Interviewer: The target is a bacterial DUF6984 domain-containing protein.

Target sequence: MLDKFPFQSAQKSRRLREVEKVLLVTMLSFVPNSMTETLDTLLVEDLNDGGMGSIQFLSSGEKQRFGKELVEALYIDEDGILVIITVYLDKQDKLYEIDFWKVDFSPLLRYPTPDQIHKK

Starting minibinder sequence: GEEEDEDSDDRKVVIFILRRFLKLFYALMEGEISEEEAREAIEEFKELAEEVGDERAAEIFKQIIQNRNSDPLIVMEEHHEEIKELLEELLEQ

Folding the sequences together gives this model.
Amino acid sequence: MLDKFPFQSAQKSRRLREVEKVLLVTMLSFVPNSMTETLDTLLVEDLNDGGMGSIQFLSSGEKQRFGKELVEALYIDEDGILVIITVYLDKQDKLYEIDFWKVDFSPLLRYPTPDQIHKK
Amino acid sequence: GEEEDEDSDDRKVVIFILRRFLKLFYALMEGEISEEEAREAIEEFKELAEEVGDERAAEIFKQIIQNRNSDPLIVMEEHHEEIKELLEELLEQ
Repeated sequence: MLDKFPFQSAQKSRRLREVEKVLLVTMLSFVPNSMTETLDTLLVEDLNDGGMGSIQFLSSGEKQRFGKELVEALYIDEDGILVIITVYLDKQDKLYEIDFWKVDFSPLLRYPTPDQIHKK
Repeated sequence: GEEEDEDSDDRKVVIFILRRFLKLFYALMEGEISEEEAREAIEEFKELAEEVGDERAAEIFKQIIQNRNSDPLIVMEEHHEEIKELLEELLEQ
């Protein structure tokens, strides 16, 4: 029915992309953590953050509420602008969000590789 | 959940909220999100703001939330510079 209104964005969950799995593994390696989740089964959706690449994790159980920051890292995009990457957990210590903040608020030009990410 | 240093955790919650507010503002100004999407995100923002313990941030959020003509575009435009300045101050700590 509503698929006849193209100006509305489609809501859909998806699995992690390969580059996102690699990024998440890299970020988790920076801190002691008890994450044992199977990455291939995690569901996410893109955040509407101006093209910076942030994603929010979806839970099949109770609604997730923001809990805390797990780890933060730095990346320099192709245009030389600093990007701060943060993994957040919910109040149940489950993955909540991977946030990309490019400090001038412009879109992300290149998704980082592990060699380009440095723990803050 | 331990009884950790709440001031440090509160500061990080405030930083998270301020960054999300600014990201929404700029995304809306660039036409990357709709007004409806922005309003939905702002409602989430209000819920998070109730958990803020930093007095400066809580005061700013009360001013934003208490605006009775609460068009989110107006609220965002009126306060984004104050929020950016507060974010920069918090990051320098």

All structures and effects on binding here are computed, and none has been tested experimentally.

What does the first trial, R20Q/E32Q, do?

Designer: It is expected to hurt. On binder helix 1, position 20 trades a salt bridge with target E97 for a hydrogen bond to D99, and the pose shifts. Loop residue 32 still rests against target G50. Losing a positive charge beside acidic residues may matter, but the substitutions aren't separated.

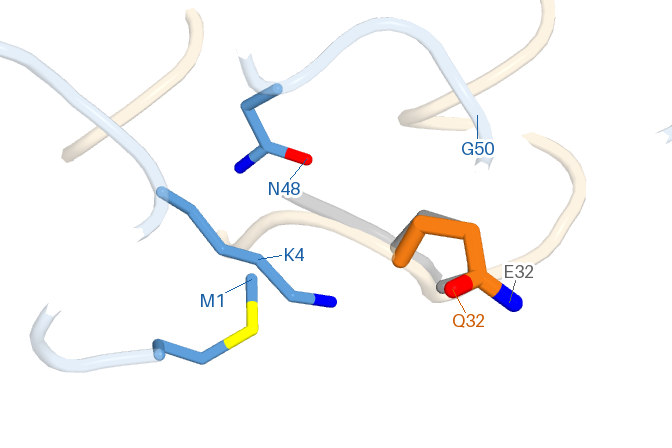
E32Q near target M1, K4, N48 and G50, with the old side chain gray, the new one orange and target residues blue. Each close-up shows one of several predicted models, with close polar atoms joined by dashes; the description keeps to bonds found in a majority of the models.

Interviewer: And L22P/E32Q?

Designer: That is expected to hurt badly. Binder L22 lay against target F105, and the variant has no reliable placement. Proline lacks the backbone NH a helix needs, so disruption of helix 1 is plausible.

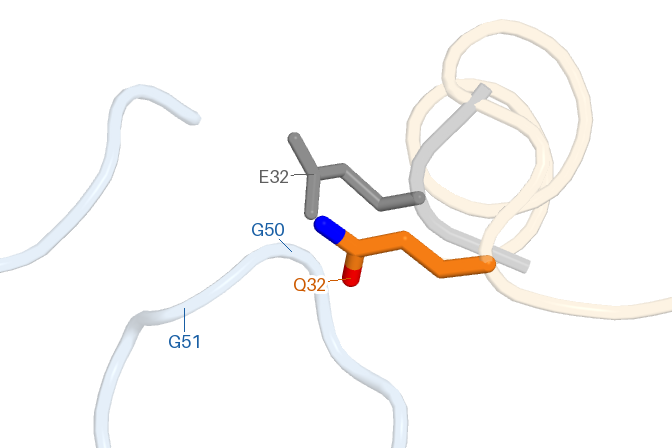
E32Q near target G50 and G51, with the variant overlaid on the parent's pose.

Interviewer: What about A27G?

Designer: Little change is expected, and the parent stays. Removing this helix 1 methyl loses a contact with target D49, which apparently contributes little.

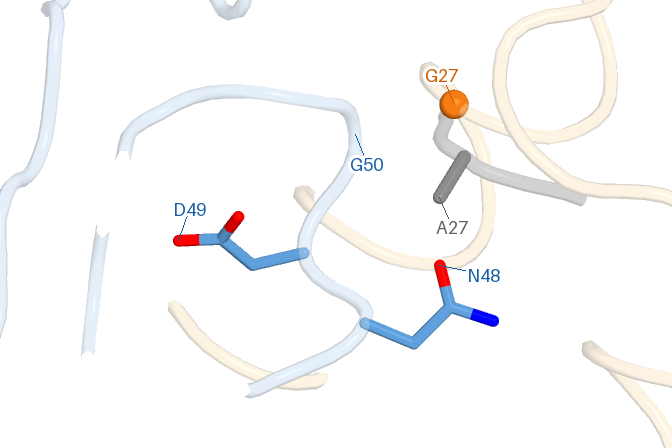
A27G beside target N48, D49 and G50.

Interviewer: How does R20F/L48F fare?

Designer: We expect it to hurt considerably. Binder F20 meets target F7 instead of pairing with E97, while F48, on helix 2, still touches target F66. The pose shifts, and a new salt bridge from binder R19 to target D99 evidently doesn't compensate.

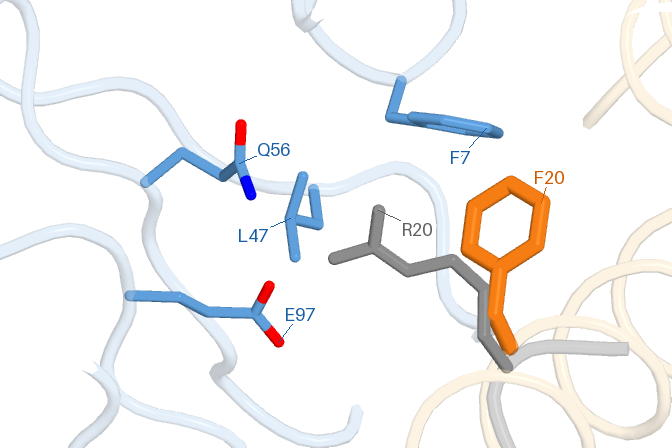
R20F with target F7, L47, Q56 and E97.

Interviewer: Next is R19K/E30L/L86Y/E92A.

Designer: This is expected to help, and it becomes the parent. On helix 1, K19 keeps arginine's hydrogen bond to target Y88 and packing against W101, and adds a salt bridge to D99. The pose shifts, taking binder E32 and I33 away from target G50 and N48. The other substitutions, on helices 1 and 4, make no lasting target contact. Lysine is a tempting explanation, but it isn't isolated.

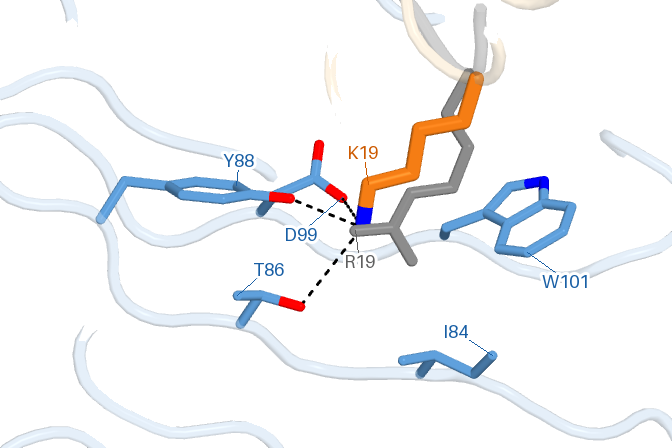
R19K among target I84, T86, Y88, D99 and W101.

Interviewer: What happens with E32W/E44S?

Designer: The pair is expected to hurt substantially. Binder W32 settles against target G50, which glutamate only grazed, and position 44 on helix 2 loses a faint contact with target K4. Binder L24 also reaches target F7. These contacts don't explain the decline.

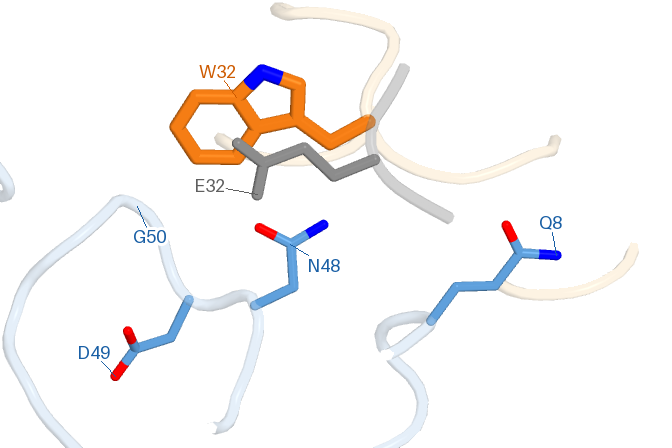
E32W near target Q8, N48, D49 and G50.

Interviewer: And K12E/F16Q/R20L/E32R?

Designer: Expect that to hurt severely, with no dependable pose. In the parent's helix 1, K12 pairs with target E69, F16 lies against F66 and Y88, and R20 pairs with E97. Reversing one charge and removing both a ring and another charge could undermine that whole face.

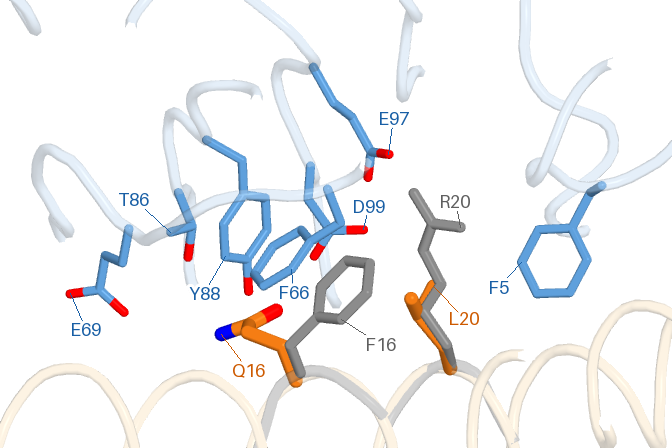
R20L and F16Q overlaid on the parent's pose, with target F66, E69, Y88, E97 and D99.

Interviewer: What does K23L do?

Designer: Alone, it is expected to hurt greatly. This helix 1 lysine forms salt bridges with target D49 and D99, hydrogen bonds to S54 and the F100 backbone, and packs against M52, W101 and F105. Leucine retains only packing with D49 and F105. The pocket seems to need a charged, hydrogen-bonding tip.

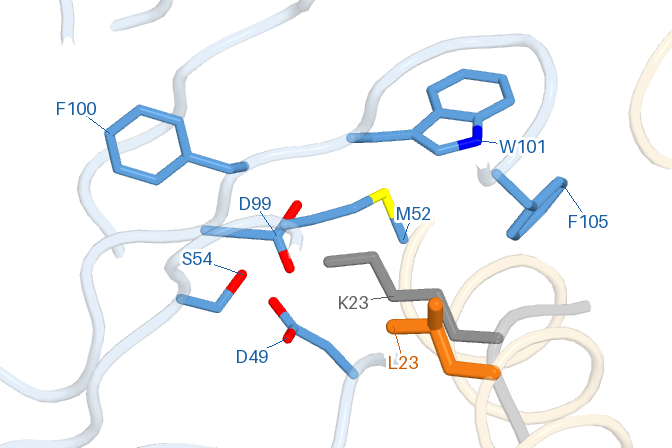
K23L among target D49, M52, S54, D99, F100, W101 and F105.

Interviewer: And K23L/L24P/E44H/E51F?

Designer: These too are expected to hurt heavily, and the binder can't be placed with confidence. Besides losing K23, it takes a proline into helix 1 and gives up helix 2's E51, which paired with target K91. Any of these could contribute.

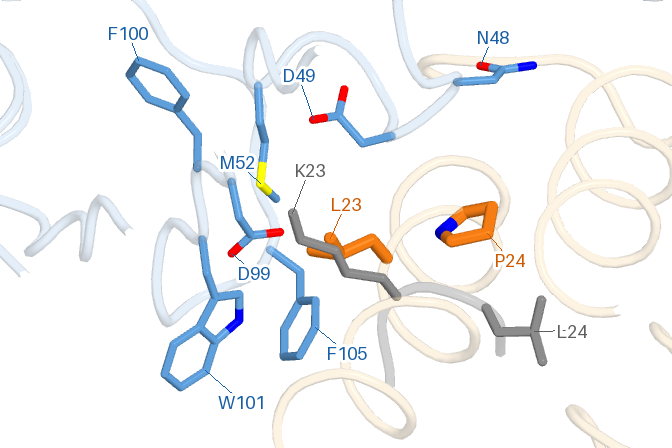
K23L and L24P near target N48, D49, M52, D99 and W101.

Interviewer: How about K23R/L24V?

Designer: It is expected to hurt a lot. Binder R23 keeps the links to target S54 and D99 and gains E97, but loses the D49 salt bridge, the F100 hydrogen bond and the hydrophobic packing. The pose shifts, and binder E51 leaves target K91. Arginine's broader tip may fit poorly, though V24, with no steady target contact, could also matter.

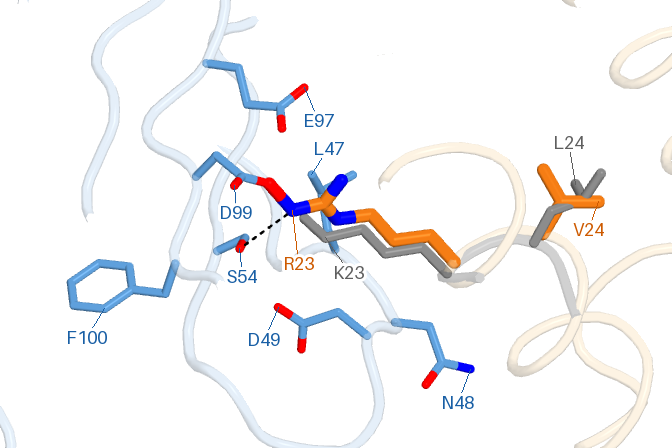
K23R and L24V near target D49, S54, E97, D99 and F100, with the parent overlaid on the new pose.

Interviewer: What comes of L22F?

Designer: We expect it to hurt sharply. The ring still meets target F105, but neighboring binder K23 loses its packing against W101 and F105. The extra bulk may disturb how the helix seats.

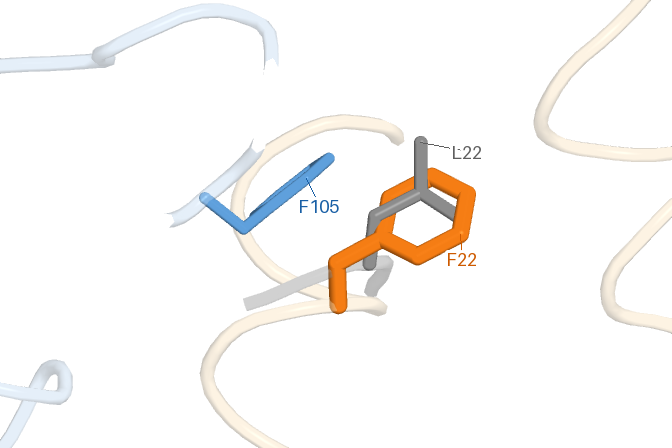
L22F beside target F105.

Interviewer: And K12N/R20Y/F45Y/L91F?

Designer: That set is expected to hurt. Binder Y20 hydrogen bonds to target E97 and D99, and F91 on helix 4 adds target I84 and K120 to its W101 contact. However, binder positions 12, 20 and 51 lose their salt bridges, and Y45 on helix 2 loosens against target F5. The gains apparently don't cover the losses.

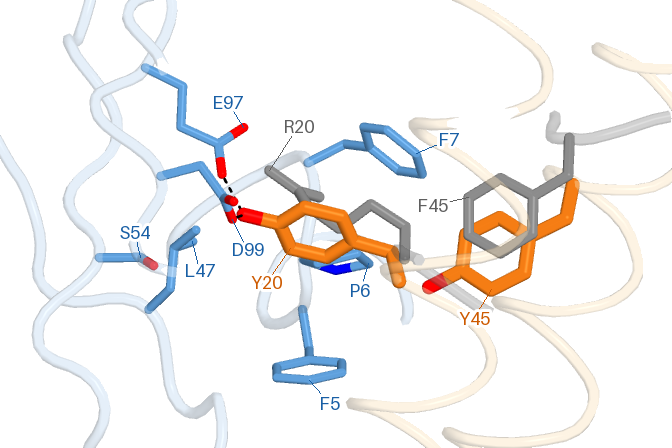
R20Y and F45Y with target F5, F7, L47, E97 and D99.

Interviewer: What about F16Y?

Designer: It is expected to help, and is carried forward. The binder's ring stays against target F66 and Y88, and now also contacts E97, with a hydrogen bond. Tyrosine probably suits this spot because an aromatic patch borders a carboxylate that can accept its hydroxyl.

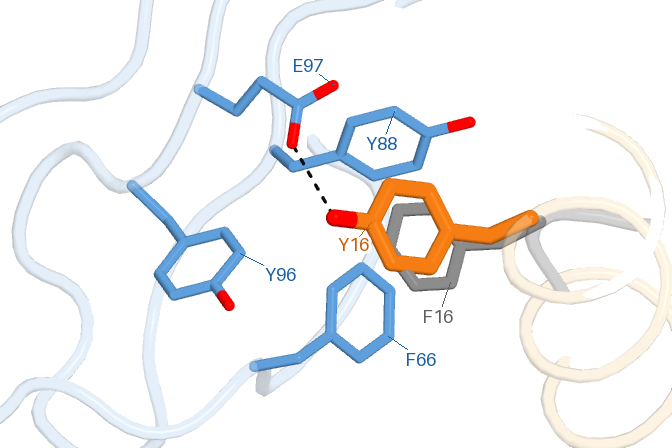
F16Y among target F66, Y88, Y96 and E97.

Interviewer: How does Y26L/E32Q turn out?

Designer: Together they are expected to help, giving a new parent. Binder Q32 keeps a backbone hydrogen bond to target N48 and now packs against it, as does binder A27. On helix 1, L26 only brushes target F105, where tyrosine packed, and binder K23 loses W101. A closer fit at N48 may be responsible, but neither substitution is tested alone.

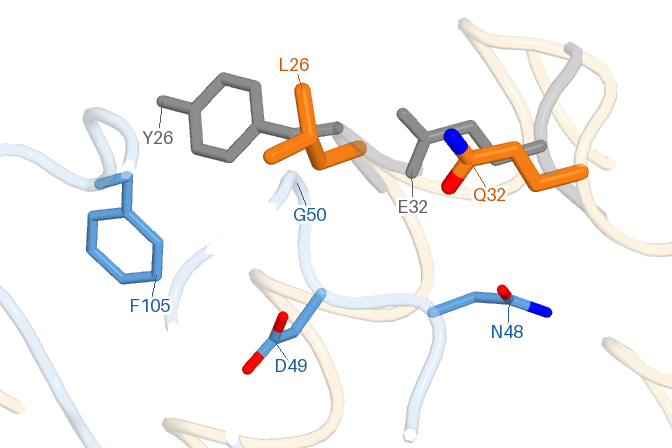
E32Q and Y26L near target N48, D49, G50 and F105.

Interviewer: Then K19G/R20Q/M29S/S34T?

Designer: It is expected to hurt markedly. Binder G19 loses lysine's contacts with target Y88, D99 and W101, and binder Y16 stops packing against E97. Binder Q20 gains a hydrogen bond to target D99, while positions 29 and 34 stay clear of the target. Losing lysine is the likeliest cause.

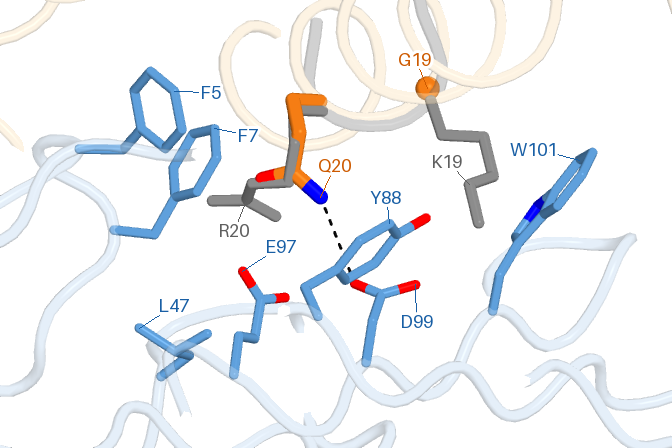
K19G and R20Q with target Y88, E97, D99 and W101.

Interviewer: And K12Y/A27S?

Designer: Expect these to hurt a great deal. Binder S27 adds a hydrogen bond to the backbone of target N48, but Y12 can't replace the salt bridge to E69. The parent's E44 also loses its pairing with target K63. The missing charge pairs may outweigh the new bond.

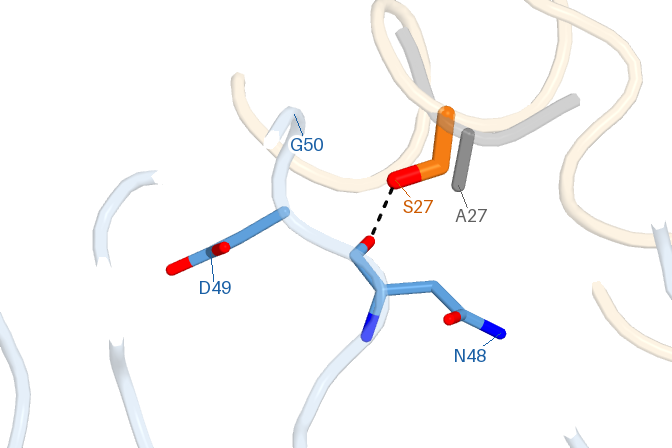
A27S beside target N48, D49 and G50.

Interviewer: What of V13I/L22I/K23R/E44L?

Designer: They are expected to hurt strongly. The binder's helix 1 isoleucines keep their contacts with target F66 and F105, but R23 loses D49, S54 and F100. Binder positions 44 and 51 lose their salt bridges, and 27 and 32 their packing against target N48. New bridges from binder R20 to target D49, E97 and D99 don't rescue it.

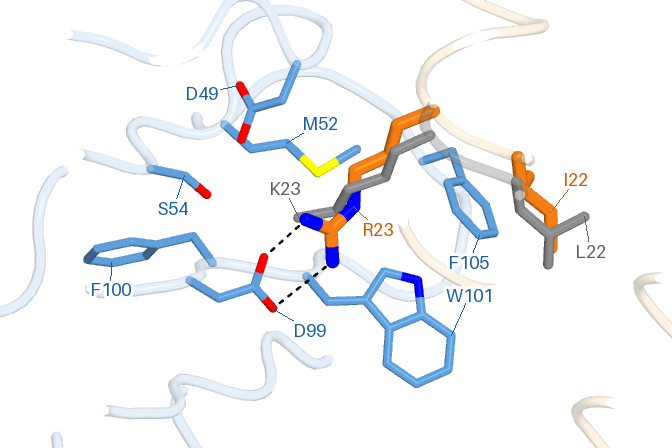
K23R and L22I with target D49, M52, S54, D99, F100 and F105.

Interviewer: And K19G alone?

Designer: That is expected to hurt badly by itself. The binder loses this position's contacts with target Y88, D99 and W101, even as R20 picks up D99. Charge alone seems insufficient: lysine also supplies packing, and glycine may loosen the helix.

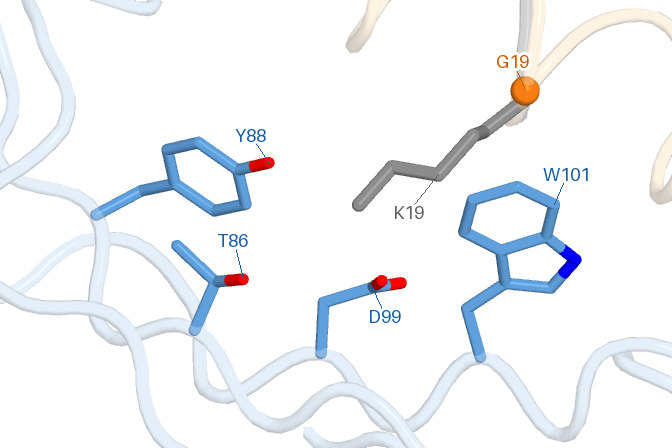
K19G near target T86, Y88, D99 and W101.

Interviewer: Which design is best overall?

Designer: The one carrying F16Y/R19K/Y26L/E30L/E32Q/L86Y/E92A. It has a confidently modeled interface and is predicted to bind far better than the start.

Its sequence is: GEEEDEDSDDRKVVIYILKRFLKLFLALMLGQISEEEAREAIEEFKELAEEVGDERAAEIFKQIIQNRNSDPLIVMEEHHEEIKEYLEELLAQ

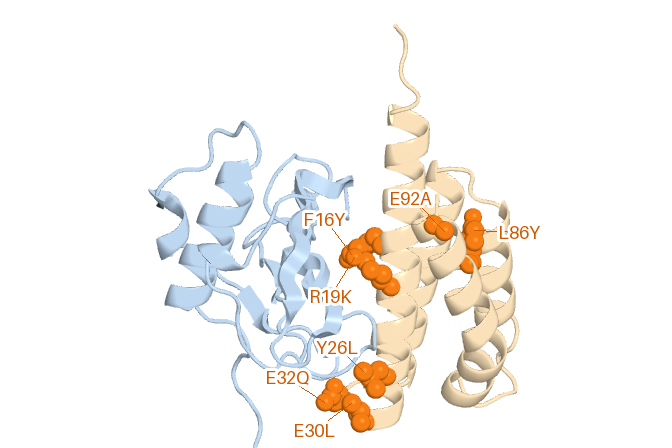
The final complex, with the target pale blue, the binder pale orange and side chains that differ from the start as orange spheres.

Interviewer: What does this target want from a binder?

Designer: The predictions favor a helix that brings positive charge to acidic residues set among aromatic ones. Binder K23 reaches target D49, D99, S54 and the F100 backbone, while K19 links Y88, D99 and W101. At binder position 16 they favor tyrosine, which serves both the target's rings and E97, and at 22 leucine against target F105.

Support comes from hydrophobic binder residues, V13 and L48 on target F66 and L87 and L91 on W101, and from binder A27 and Q32 against target N48. Binder K12, E44 and E51 pair with target E69, K63 and K91, though none is tested alone.

The predictions argue against stripping either central lysine or putting phenylalanine at 22. Less directly, they disfavor arginine at 23, proline within helix 1, and losing the positive charge at 12 or 20. New contacts elsewhere generally don't make up for those losses.